Student: The target is hypoxanthine-guanine phosphoribosyltransferase from Gammaproteobacteria: MVAIPAEIQQVMREAECLFSESQVERAIDNIAADISETMAEKNPIVFSVMNGGMVLTGKLVTKLGFPLEISYLHATRFRHDNNTKSPDIEWRAHPQQNLKGRTILIVDDIYDEGATLGAIVDHCKAEGVGEIHIAVLVDKQHDRKARPDIIPDYIGLQCEDRFVFGYGMDYKGYWRNAPGIYAVKEG

The starting minibinder is: MPYSFSARDLRRIRRVFLRLAKEFGLSDDDFRKVREYKSALDRLAQRLDNDGREVVSLRELVRALI

Modelled complex:
Amino acid sequence: MVAIPAEIQQVMREAECLFSESQVERAIDNIAADISETMAEKNPIVFSVMNGGMVLTGKLVTKLGFPLEISYLHATRFRHDNNTKSPDIEWRAHPQQNLKGRTILIVDDIYDEGATLGAIVDHCKAEGVGEIHIAVLVDKQHDRKARPDIIPDYIGLQCEDRFVFGYGMDYKGYWRNAPGIYAVKEG
Amino acid sequence: MPYSFSARDLRRIRRVFLRLAKEFGLSDDDFRKVREYKSALDRLAQRLDNDGREVVSLRELVRALI
């Protein structure tokens, strides 16, 4: 049996809850209402940005009472342990649908620096997409945006510049399932 | 009661502003200002939801933006 790393349990014990489950669910309801107002007649494809966007997407789509397609994509910043190279974006799954002329809704957990999100947008534009809308649960407030031109259309919550997890956002692969948004203890 | 704004109104204002901004070939500096206004609107809307308030006045809205 592979044990749960002690660090993973400790991070939750020490975390500060920034937004309770009820606050987050209300934010999701607000996002759903806003999306419904703007996209109900656009026949959108909803793309979950994996893995972080999975939770928001799942909670969101059953609140959208109009026809839509559901799909996913997976792009990551390539990480290397002791290598010093700064990798490009790695695609693990491209959109599988024909995007030409379509309206799409990209759903992610957080807009942090935005490099991955920017690469996704650039790819969809190169494929001839008609409209791109972006929904995120969290917009992190800082000045390090890699793509200043990328501004999400639907945002659930504004969050200060801390390391957060829960509702799709992870701590070292864990706690995407945490029922709230938690910040790693400072200090 | 004219010129009061719900959290939903603030989000609509932000979305219209962003759509218009995206239609122009704006510089990175211009987008930085757009993000500042977006953030001000979003924080105000978040405060309304957190405080259980239904609306803000036009004065409160203007104060948050300037």

Tutor: All structures and binding effects here are computed, and none is measured.

Student: The first design puts phenylalanine in place of the binder's Arg11, in helix 1, which lies against target Asn30 and forms a salt bridge with Asp34. Would it be preferred over the starting baseline?

Tutor: No, the baseline is predicted to bind better. The variant has no reliable placement on the target, so its contacts are unknown. Losing the charge opposite Asp34 is a plausible cause.

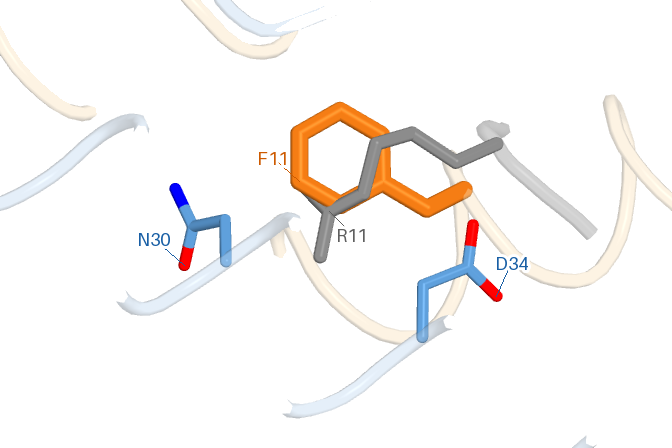
Phenylalanine in place of Arg11 near Asn30 and Asp34, with the old side chain gray, the new one orange and target residues blue. Throughout, dashed lines are the polar contacts of just the one model drawn; the text goes by what most predictions agree on, which may be fewer bonds.

Student: In helix 2, Arg43 grazes target Gln141 and Gln158. Does histidine there gain or lose affinity?

Tutor: Neither; predicted affinity is about the same, so the baseline stays. Histidine brushes only Gln158, and such marginal contacts probably contribute little.

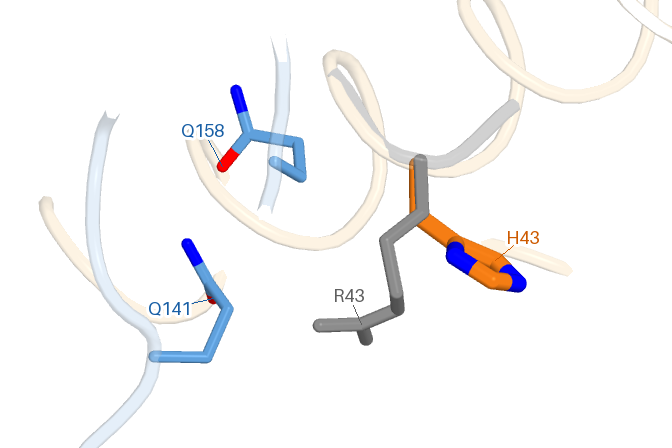
Histidine in place of Arg43, with target Gln141 and Gln158.

Student: Lys38, in helix 2, pairs with target Asp139 and rests against Ile151. Is phenylalanine there predicted to bind more strongly?

Tutor: Yes, far more strongly, and it becomes the baseline. Phe38 keeps the Ile151 contact without the salt bridge, and binder Arg32 now meets target Pro148. A nonpolar side chain may suit this spot better than a charge that is costly to shield from water.

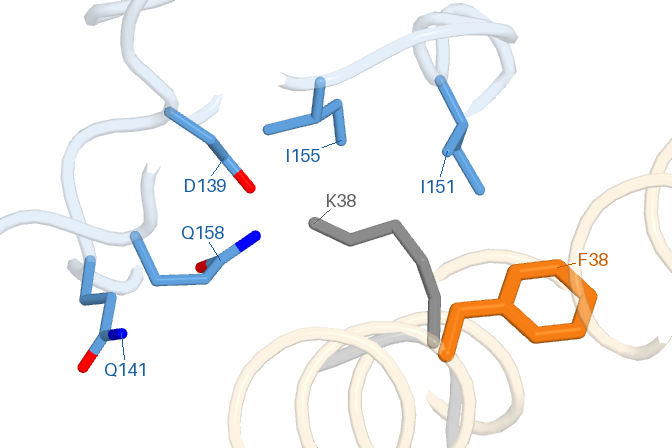
Phenylalanine in place of Lys38, with target residues including Asp139 and Ile151.

Student: Leu18, in helix 1, touches target Ile151 and Asp153. Tell me if phenylalanine there compromises binding.

Tutor: Yes, predicted binding suffers. The ring reaches target Asp149, Ile150 and Ile151, but binder Lys22 loses its salt bridge to Asp153. The extra bulk may shift the helix.

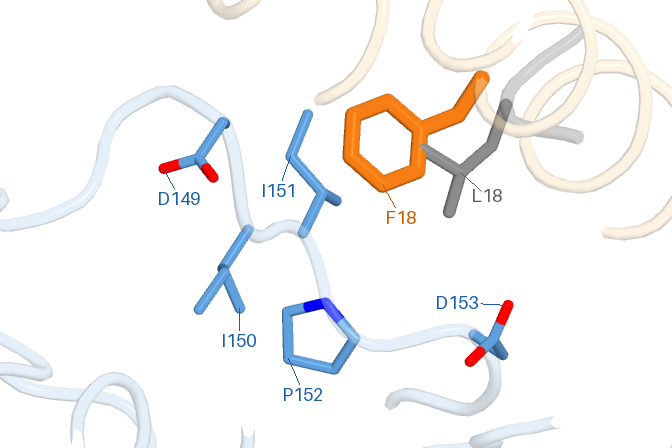
Phenylalanine in place of Leu18, beside the target loop from Asp149 to Asp153.

Student: With Phe38 present, Arg11 still touches target Asn30 and pairs with Asp34. Does phenylalanine in its place now enhance affinity?

Tutor: No, predicted affinity is greatly diminished. Phe11 retains only the Asn30 contact. An uncharged ring cannot pair with Asp34, which likely explains the loss on both backgrounds.

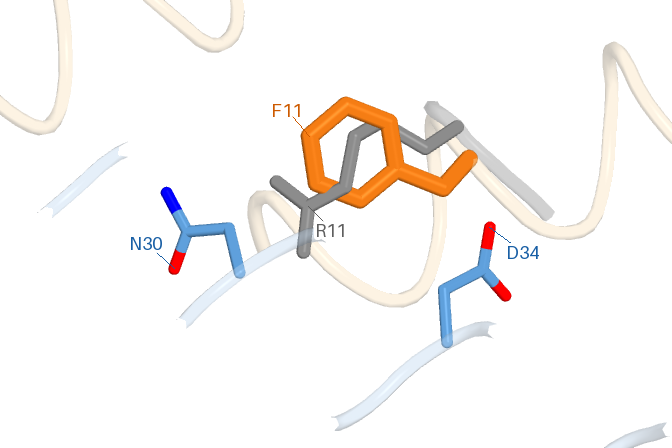
Phenylalanine in place of Arg11, with target Asn30 and Asp34.

Student: Arg8, in helix 1, forms a salt bridge with target Glu37. Would glutamine there be preferred?

Tutor: No, neither is predicted to bind better, so Arg8 stays. Gln8 only skims target Asp34 and Glu37. The bridge seems dispensable in this baseline, perhaps because other binder arginines also serve Glu37.

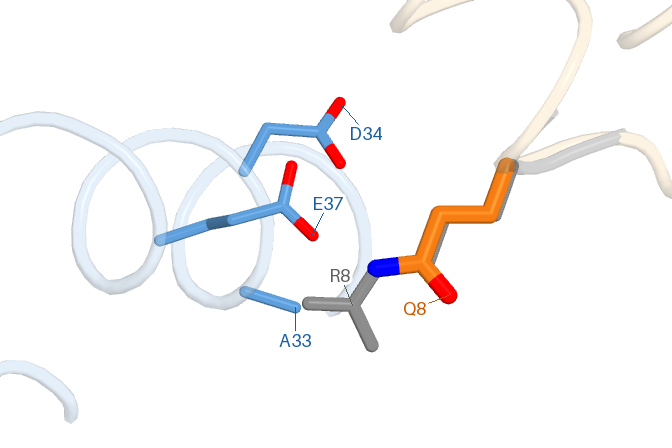
Glutamine in place of Arg8, with target Ala33, Asp34 and Glu37.

Student: Asp42, in helix 2, sits against target Gln158. Does serine there gain or lose affinity?

Tutor: Predicted affinity is conserved, and the baseline stands. Serine keeps that contact and adds a hydrogen bond to Gln158, so a small polar group appears sufficient.

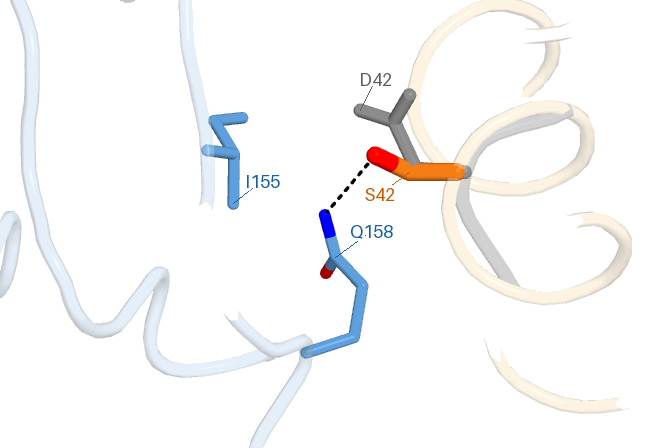
Serine in place of Asp42, with target Ile155 and Gln158.

Student: Take threonine in place of loop residue Ser4, with isoleucine in place of Ala7 in helix 1. Neither original steadily touches the target. Is this design predicted to bind more strongly?

Tutor: No, it appears to bind more weakly. Neither replacement makes steady contact either. Elsewhere, binder Lys22 loses its bridge to target Asp153 and Phe38 leaves Ile151, while new contacts form farther along helix 2. The contacts do not reveal which edit is responsible, or how.

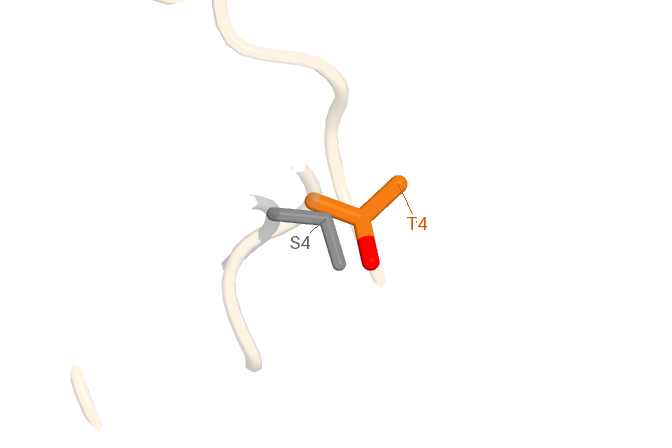
Threonine in place of Ser4, with no target residue near enough to draw.

Student: Next come histidine in place of Arg14 and tyrosine in place of Arg35. Arg14, in helix 1, hydrogen-bonds to the target backbone at Pro152 and Asp153. Arg35, in helix 2, bonds to target Tyr111 and the backbone of Pro148 and Ile150, and touches Lys145 and Ile151. Is binding compromised?

Tutor: Yes, according to the prediction. His14 keeps only the Pro152 bond. Tyr35 bonds to target Asp139 and touches Lys145, but loses the backbone bonds. Arginine's reach and multiple donors probably suit this loop, though the edits cannot be separated.

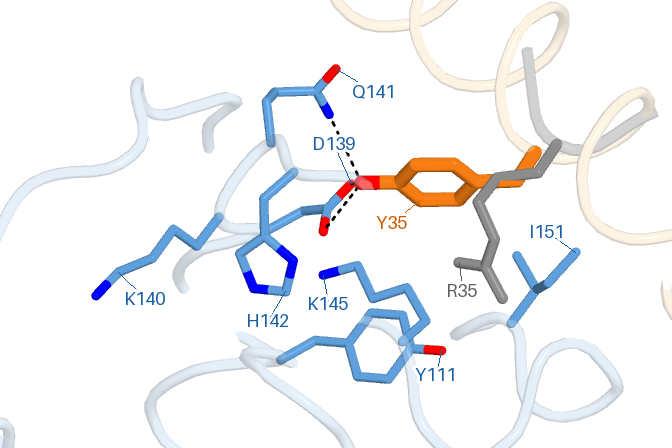
Tyrosine in place of Arg35, with target residues including Tyr111, Asp139, Lys145 and Ile151.

Student: Arg15, in helix 1, bridges to target Asp34 and Glu37 and touches Asp153 and Tyr154. Does tyrosine there enhance affinity?

Tutor: No, computed affinity falls. Tyr15 lies against target Thr38, His133, Asp153 and Tyr154, but that packing apparently cannot replace the salt bridges.

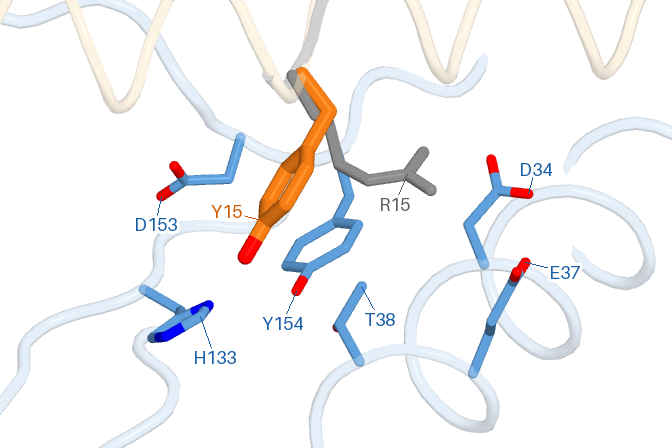
Tyrosine in place of Arg15, with target residues including Asp34, Glu37 and Tyr154.

Student: Would glutamine in place of Arg8, combined with phenylalanine in place of Arg11, be preferred? These arginines pair with target Glu37 and Asp34, respectively.

Tutor: No, the baseline is predicted to bind far better. Both bridges vanish; Phe11 rests on target Asn30, which Gln8 just grazes. On this baseline Gln8 alone changes little and Phe11 alone costs a great deal, so Phe11 is the likely cause.

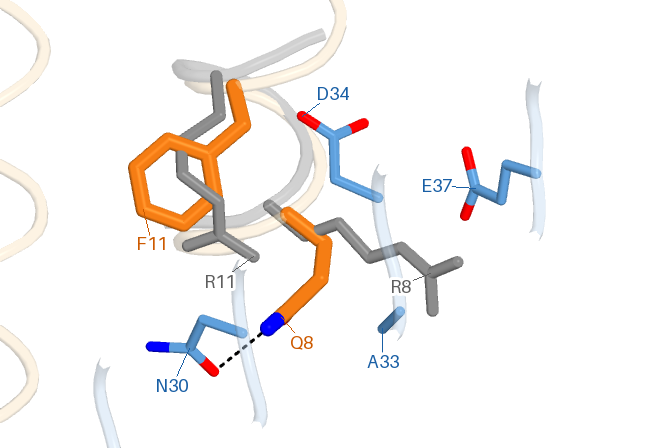
Glutamine in place of Arg8 and phenylalanine in place of Arg11, with target Asn30, Ala33, Asp34 and Glu37.

Student: Consider isoleucine in place of Ala7, which has no steady contact, and valine in place of Phe38, which leans on target Ile151. Is affinity gained or lost?

Tutor: The prediction is a gain, and both edits enter the baseline. Ile7 only brushes target Asn30, and Val38 only brushes Ile151. However, binder Arg8 now reaches target Ala33 and pairs with Asp34, while Arg11 bonds to the Ile155 backbone. Helix 1 may seat more favorably, but neither edit can take the credit alone.

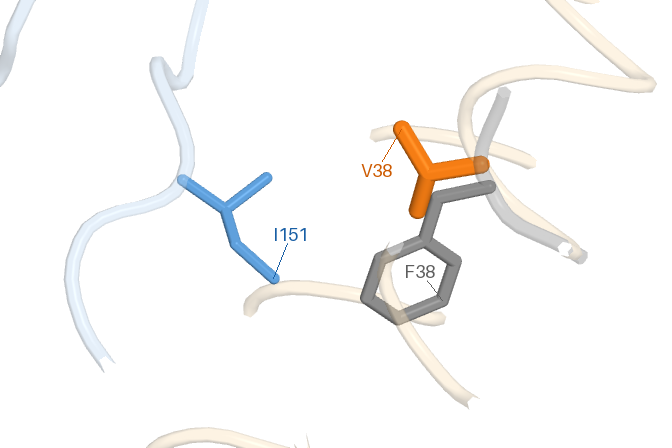
Valine in place of Phe38, with target Ile151.

Student: Arg8 now touches target Ala33 and bridges to Asp34 and Glu37. Is glutamine there predicted to bind more strongly?

Tutor: No, it appears weaker. Gln8 touches and hydrogen-bonds to Glu37, but Arg8's bridges are gone, as is binder Arg11's bridge to Asp34. The edit probably costs more than before because Arg8 does more in this baseline.

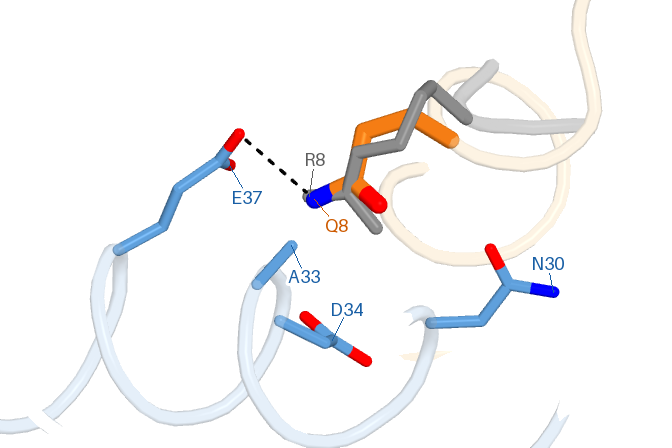
Glutamine in place of Arg8, with target Asn30, Ala33, Asp34 and Glu37.

Student: In helix 1, Arg12 pairs with target Glu37, and Arg19 skims Thr38 and His133. Tell me if asparagine in place of Arg12, with glutamate in place of Arg19, compromises binding.

Tutor: Yes, modelled binding weakens. Asn12 hardly reaches Glu37, Glu19 has no steady contact, and binder Arg15 loses its bridge to target Asp34. Less positive charge facing an acidic surface is a likely reason, though each edit's share is unknown.

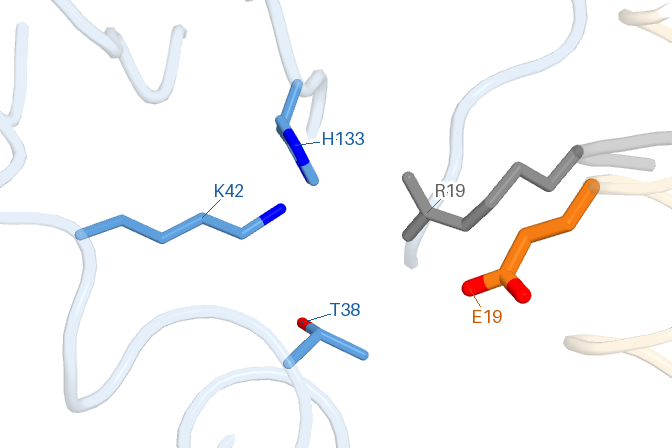
Glutamate in place of Arg19, with target Thr38, Lys42 and His133.

Student: What about alanine in place of Arg12, Glu37's partner, with valine in place of Phe31, which rests on target Pro148 and Asp149 from helix 2? Is affinity enhanced?

Tutor: No, predicted affinity drops sharply. Ala12 makes no steady contact, and Val31 keeps only Asp149. Losing the salt bridge, the ring against proline, or both could explain it.

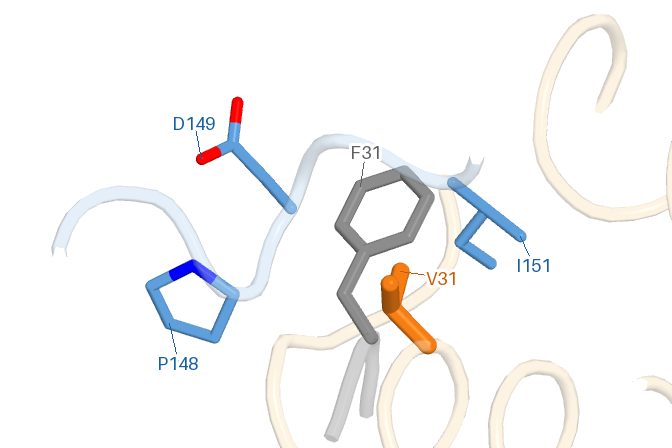
Valine in place of Phe31, with target Pro148, Asp149 and Ile151.

Student: Which design is best overall?

Tutor: The one with isoleucine in place of Ala7 and valine in place of Lys38, predicted to bind far better than the start: MPYSFSIRDLRRIRRVFLRLAKEFGLSDDDFRKVREYVSALDRLAQRLDNDGREVVSLRELVRALI

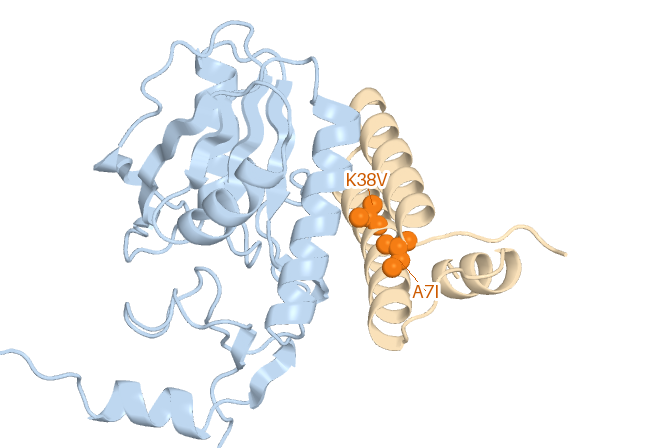
The final complex, with the target pale blue, the binder pale orange and side chains that differ from the start as orange spheres.

Student: What does this target want from a binder?

Tutor: The predictions favor positive charge facing target Asp34 and Glu37: arginine at binder positions 11 and 15, at 8 in the final setting, and probably at 12. Along the target's Pro148 to Asp153 loop, they favor Leu18 over a bulkier ring, and nonpolar side chains over lysine at 38, where valine serves alongside Ile7. Arg14, Phe31 and Arg35 seem worth keeping for backbone bonds and packing, though each is changed only in a pair. Positions 42 and 43, near target Gln158, tolerate serine and histidine, respectively. Above all, the predictions argue against trading helix 1's salt bridges for aromatic packing.